# Designing a minibinder against a Sutterella hydrogenase expression/formation protein

The target is a hydrogenase expression/formation protein from Sutterella.

Target sequence: MAKPKPPVEAVVDTAVHPLFARLREEAGFAEFSGATLETMLEAPGLKMVLFAEDPNLRRETLDIAVIGPELRKALGAAVASGWYTAVSEGRALGARYGIRKFPAVALFRGAEYLGAAEGLMGWDEYIQALVEIGSREKGPSRTIAILQKTED

Starting binder sequence: DEEEEEEQSFIEAFEILLNAYRALLKRGRYNSSKRRFLRRTFERLKRRFEKFEDDPEIREFVRKLEELMEQ

Structure prediction before any mutation:
Amino acid sequence: MAKPKPPVEAVVDTAVHPLFARLREEAGFAEFSGATLETMLEAPGLKMVLFAEDPNLRRETLDIAVIGPELRKALGAAVASGWYTAVSEGRALGARYGIRKFPAVALFRGAEYLGAAEGLMGWDEYIQALVEIGSREKGPSRTIAILQKTED
Amino acid sequence: DEEEEEEQSFIEAFEILLNAYRALLKRGRYNSSKRRFLRRTFERLKRRFEKFEDDPEIREFVRKLEELMEQ
Repeated sequence: MAKPKPPVEAVVDTAVHPLFARLREEAGFAEFSGATLETMLEAPGLKMVLFAEDPNLRRETLDIAVIGPELRKALGAAVASGWYTAVSEGRALGARYGIRKFPAVALFRGAEYLGAAEGLMGWDEYIQALVEIGSREKGPSRTIAILQKTED
Repeated sequence: DEEEEEEQSFIEAFEILLNAYRALLKRGRYNSSKRRFLRRTFERLKRRFEKFEDDPEIREFVRKLEELMEQ
């Protein structure tokens, strides 16, 4: 007979959680934080960036660690690298790009943010969104003025 | 230079479109809605790449995509 689940779990610590270990070690995604944002931005080429919210606040975050590698595999070698936010910072970093629903899967080309598929959706819906985003010549120009750091 | 970076970005966009098409077919997720979406995206990319239409690598991606979309 099915038992009700006890109120559960210990705090999820992504430094040791198996899904995040596989994301780093098997799928090759690198973690970044606000302190290391420039390292991610300096990496060349088309990049897949997962904006993860703290899974202790939103359990759907665990799902993005599962589906992100599958999405990168589907897009193939054109995606030069994969990245994910330190989960305590995903919401704040994502908000700088106008992301309002988490978790989100974004594409960057070099330092340029092209856009994000926001919130959970099916694998094929993600693929459709990411193909559209990756086909953009430029990122969104609307209210995402925070992306315009710029030049001198 | 900027033109080389622009060309590379189109090559990347065609490559992910081709890979997405293949992935949808392989997983059995390709349907008429996905076909319309992919064709629309493909036609948009073709119009934007007009200045690179003589580039052999871009022409090969276009040829591969046209062939796949006829299946």

Every structure and every change in binding described here comes from prediction, not from measurement.

## Helix 1 and the target surface from R109 to W123

The first variant of the starting binder is S9D, in helix 1, where the serine rests against the target's R109. The swap is predicted to be strongly deleterious. D9 keeps that contact and forms a salt bridge with R109, while the binder's I16, L17 and A20 gain hydrophobic contacts and its A23 loses the target's W123. These contacts do not explain so large a setback. The starting design remains the parent sequence, the best so far, on which each new variant is built.

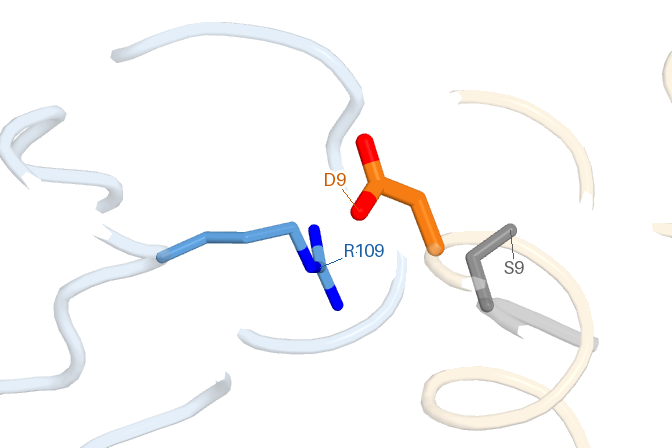
S9D beside the target's R109, with the old side chain in gray, the new one in orange and target residues in blue. The close-ups each come from a single predicted structure, whose polar contacts are dashed; the description keeps to bonds found in a majority of the models.

Next comes A13V+R27E, both in helix 1. A13 only grazes the target's G134 and S135, while R27 lies against W123 and forms a salt bridge with E70. The prediction for the pair is strongly deleterious. V13 presses on S135, and E27 keeps W123 but loses the bridge; the binder's F37 also leaves the target's E132. A negative charge near E70 could be responsible, as could crowding by valine.

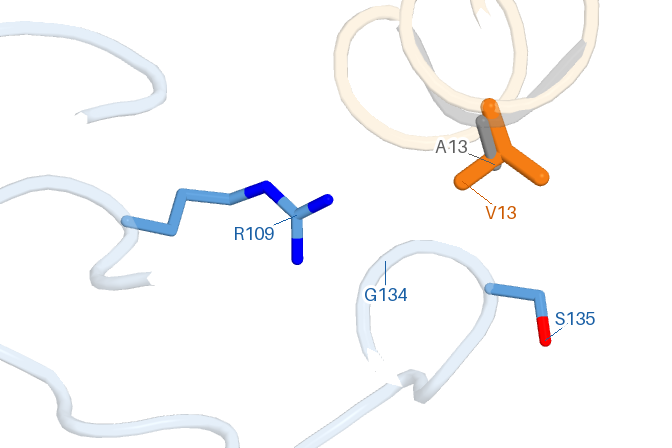
A13V with the target's R109, G134 and S135.

R27F+L45H replaces that same arginine along with a helix 2 leucine that sits against the target's S135. This variant is also predicted to be strongly deleterious. It cannot be placed reliably on the target, so there are no new contacts to interpret. Phenylalanine cannot form a salt bridge and histidine is more polar than leucine, but neither swap can be singled out.

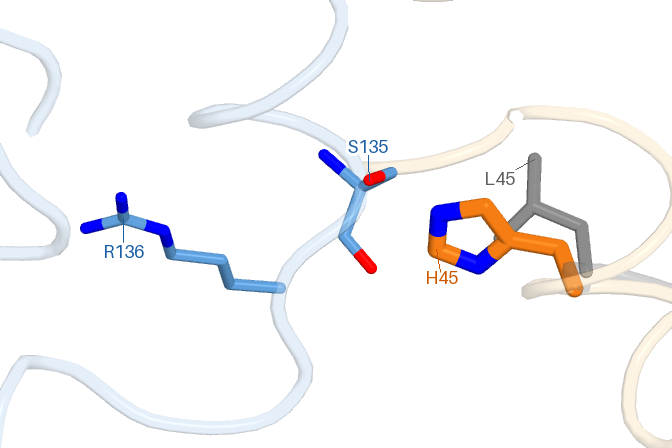
L45H near the target's S135 and R136, with the variant overlaid on the earlier design's pose.

E15Q+I16E alters neighbours in helix 1: E15 touches the target's A78, and I16 sits against L75 and G134. Together they are predicted to be strongly deleterious, and the model finds no dependable binding arrangement. Putting a carboxylate on a hydrophobic patch is usually costly, which makes I16E the likelier cause, though it is not tested alone.

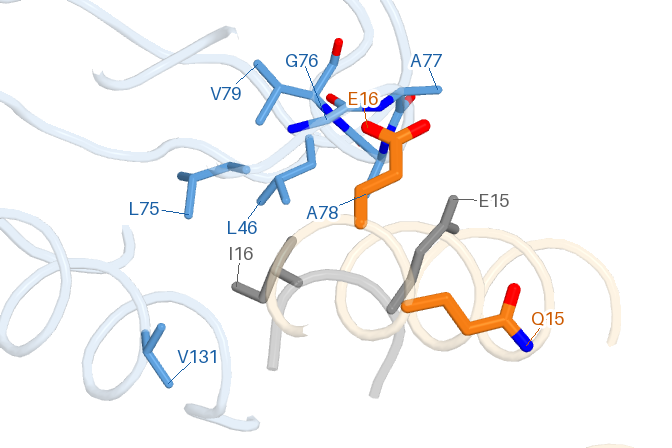
E15Q+I16E overlaid on the earlier design's pose, near the target's L46, L75 to V79 and V131.

## Helix 2, the connecting loop and the flanks of helix 1

R40K changes a helix 2 arginine that makes no consistent contact with the target. The predicted effect is neutral, so the parent sequence stays. K40 makes no lasting contact either, and the only other difference is that the binder's E6 no longer sits near the like-charged E137 of the target. Exchanging positive residues away from the interface presumably changes little.

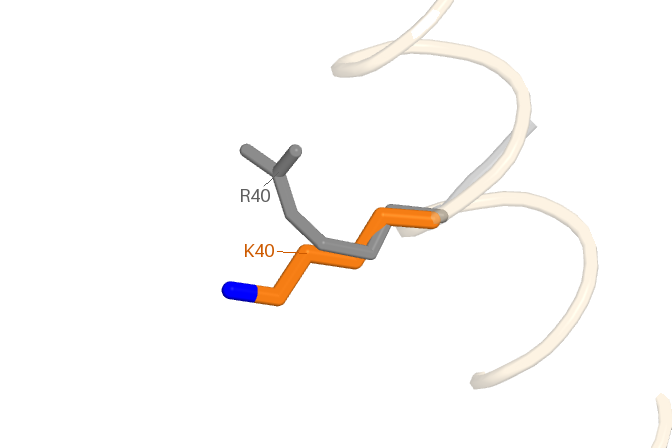
R40K, with no target residue close enough to be drawn.

In E15R+L45E, the binder residues that touch the target's A78 and S135, respectively, are replaced together. The combination is predicted to be strongly deleterious, and its position on the target becomes uncertain. One swap reverses a charge, and the other puts an acid in place of a hydrophobic side chain. Both positions have now changed in two poorly placed variants, always alongside another swap, so the cause remains open.

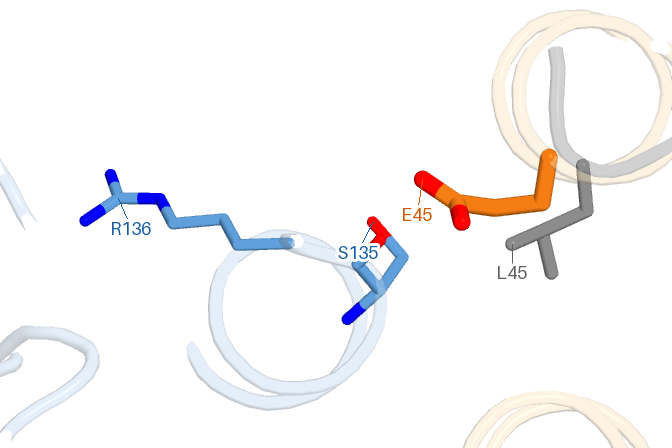
L45E near the target's S135 and R136, with the variant overlaid on the earlier design's pose.

R27N changes only the arginine that reaches the target's E70 and W123. It is predicted to be deleterious. N27 still touches W123, and the binder's L24 picks up the target's I127, but the bridge to E70 is gone. Asparagine is short and uncharged, so the loss probably reflects arginine's reach or positive charge, consistent with the earlier variants carrying glutamate or phenylalanine here.

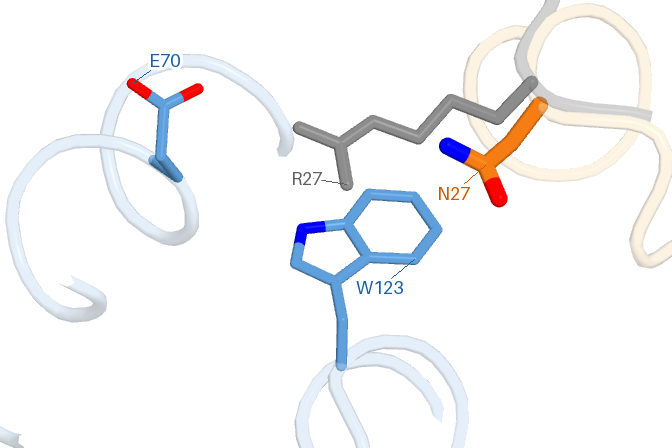
R27N with the target's E70 and W123.

E12Y+R29V pairs a swap in helix 1 with one in the loop between the helices. E12 lies against the target's L46 and forms a salt bridge with R109, while R29 rests on W123 and D124. The prediction is deleterious. Y12 covers G45 and L46 but gives up the bridge, and V29 scarcely reaches its old partners. From this variant alone, either loss could account for the result.

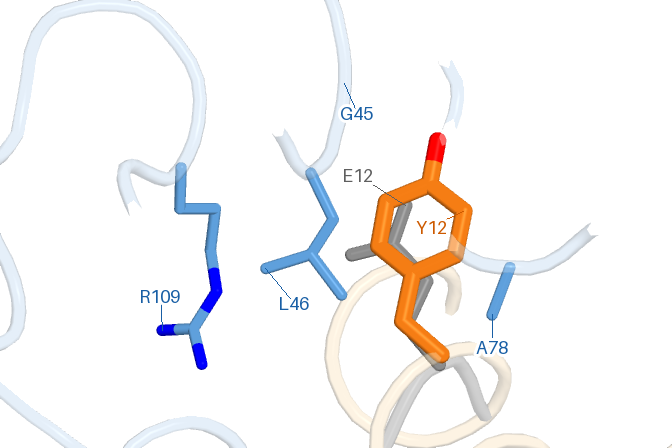
E12Y with the target's G45, L46, A78 and R109.

L45F changes just the helix 2 leucine that meets the target's S135. The swap is predicted to be strongly deleterious, leaving no trustworthy model of the complex. Phenylalanine is hydrophobic too, so hydrophobicity alone seems insufficient. Taken with the histidine and glutamate variants, this suggests that the site depends on leucine's particular size and aliphatic shape.

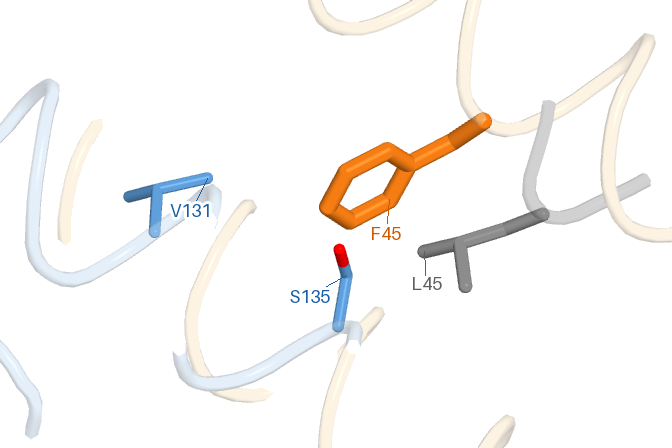
L45F with the target's V131 and S135.

R29V now appears by itself, shortening the loop side chain that rests on the target's W123 and D124. It is predicted to be neutral and is not kept. V29 only brushes those residues, while the binder's L24 gains I127. The arginine's contacts therefore look dispensable, which points to E12Y as the probable source of the loss in E12Y+R29V.

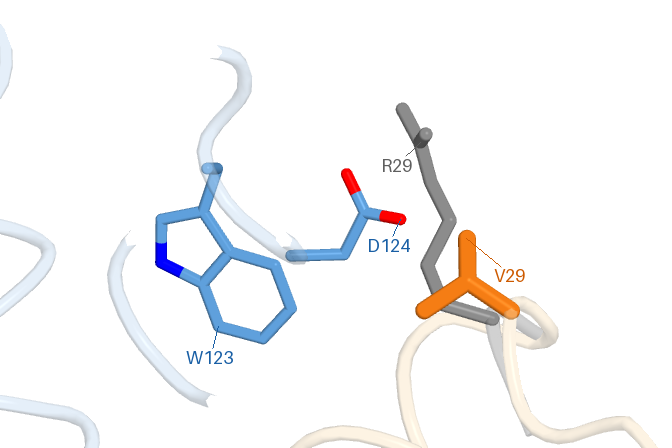
R29V with the target's W123 and D124.

## The central face around L75, W123 and V131

Y21L+A23D makes two swaps in helix 1. Y21 has no regular partner on the target, whereas A23 sits against A74 and W123. This pair is predicted to be beneficial, and it becomes the parent sequence. L21 stays clear of the target, while D23 keeps both of the alanine's contacts and adds a hydrogen bond to W123. A carboxylate is a good acceptor for tryptophan's ring NH, so that bond is a plausible explanation. Neither swap is tested alone, however, and L21 could help through the binder's own fold.

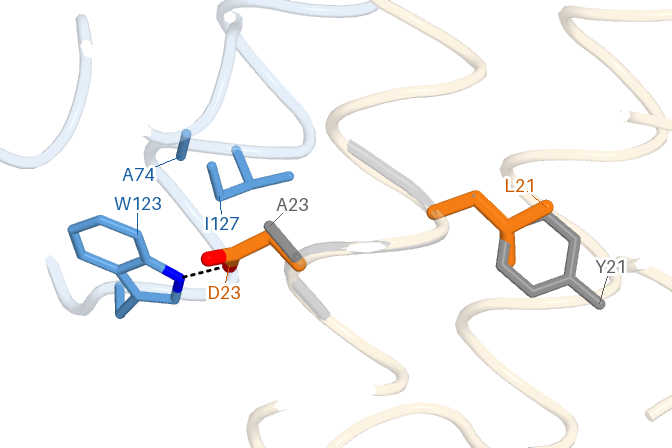
Y21L+A23D with the target's A74, W123 and I127.

E12G removes the side chain that touches the target's L46 and pairs with R109. Against the new parent sequence, it is predicted to be deleterious. G12 merely grazes A78, and a new contact between the binder's I16 and A78 does not compensate. Glycine tends to weaken helices, but tyrosine also appeared costly here, so the missing salt bridge is the simplest shared explanation.

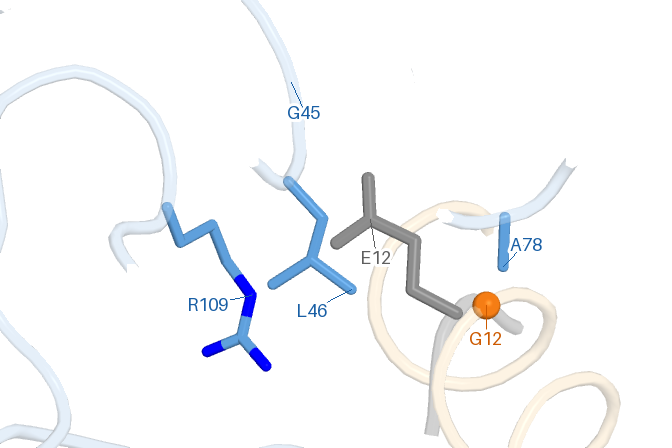
E12G with the target's G45, L46, A78 and R109.

T41I changes a helix 2 threonine that makes only glancing contact with the target's V131 and S135. The prediction is beneficial, and I41 joins L21 and D23 in the parent sequence. The isoleucine settles against V131 and E132. It keeps threonine's branched shape but is larger and lacks the hydroxyl, so it probably fills a loosely packed spot and buries more of the hydrophobic V131.

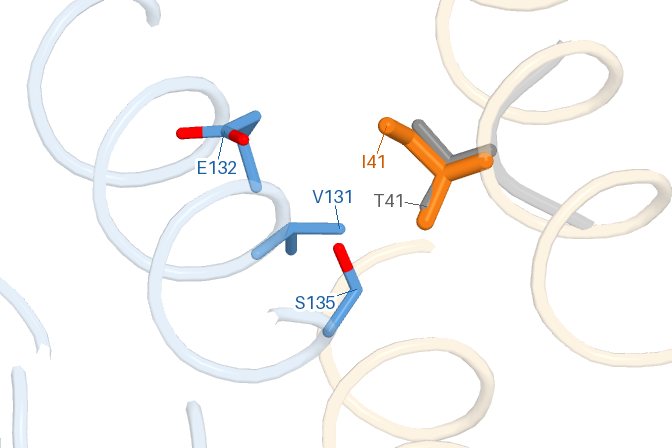
T41I with the target's V131, E132 and S135.

I16L reshapes a helix 1 side chain that now lies against the target's L46, L75 and V131. This swap is predicted to be neutral, and isoleucine stays. L16 keeps L46 and L75 but trades V131 for A78 and G134. Elsewhere on the binder, L17 reaches V131 and R27 forms a salt bridge with D124, while E12, D23 and L24 lose contact with L46, A74 and I127, respectively. The patch seems to accept either aliphatic shape, with gains and losses roughly cancelling.

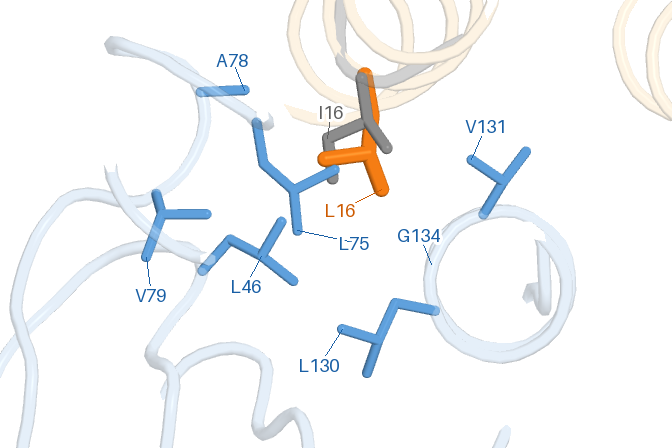
I16L among the target's L46, L75, A78, V79, L130, V131 and G134.

L24T replaces a helix 1 leucine that now rests on the target's I127. Its predicted effect is deleterious, so it is dropped. T24 has no persistent contact with the target. Shorter and more polar than leucine, it probably leaves the hydrophobic I127 less well covered.

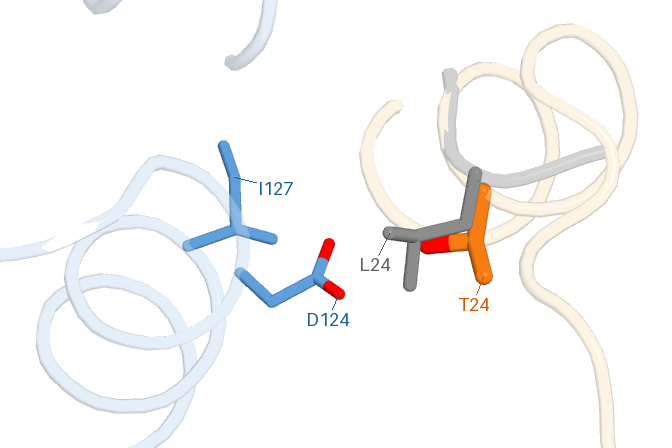
L24T with the target's D124 and I127.

R44K changes a helix 2 arginine that forms a salt bridge with the target's E132 and a hydrogen bond with S135. The variant is predicted to be neutral, and the parent sequence is retained. K44 holds neither interaction steadily, so the contacts alone do not explain the result. These bonds may add little, or a nearby positive charge may be enough.

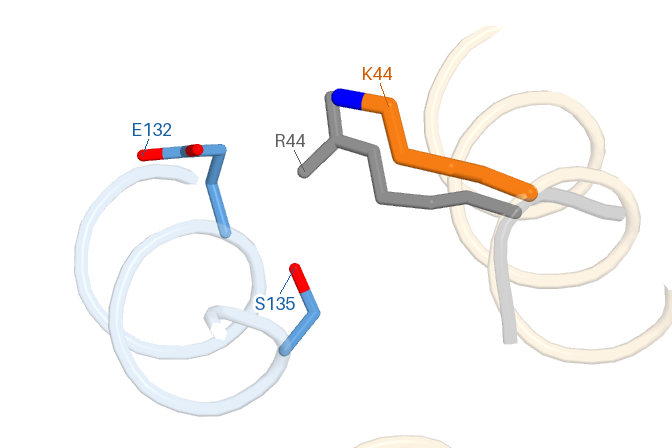
R44K with the target's E132 and S135.

## The assembled interface

The best design overall carries Y21L+A23D+T41I. It is predicted to bind better than the starting design, and its interface is modelled with confidence.

Final binder sequence: DEEEEEEQSFIEAFEILLNALRDLLKRGRYNSSKRRFLRRIFERLKRRFEKFEDDPEIREFVRKLEELMEQ

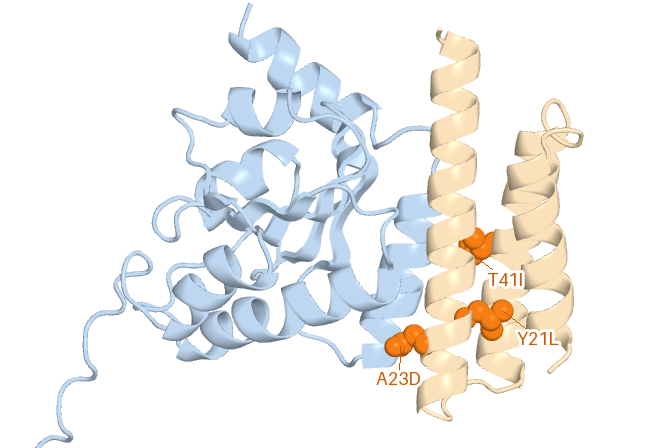
The whole final complex, with the target in pale blue, the binder in pale orange and the side chains that differ from the start as orange spheres.

The predictions favor aliphatic side chains at the centre of the interface. On the binder, that means isoleucine or leucine at 16 against the target's L46 and L75, leucine at 24 against I127, isoleucine at 41 against V131, and leucine at 45 against S135. Position 45 looks especially restrictive, since even phenylalanine is strongly disfavored.

Around this core, they favor glutamate at binder position 12 to pair with the target's R109, and arginine at 27 beside W123, although its bridge to E70 is absent from the final model. Aspartate at 23, hydrogen-bonded to W123, is favored in combination with leucine at 21. The binder's N19, K34, F37 and R48 also contact the target, but their importance is untested. Valine at 29 and lysine at 40 or 44 are tolerated.

The predictions argue against threonine at 24, loss of the acid at 12 or the arginine at 27, and probably an acid at 16. They also disfavor aspartate at 9 despite its salt bridge, so an attractive new contact is not enough reason to keep a swap.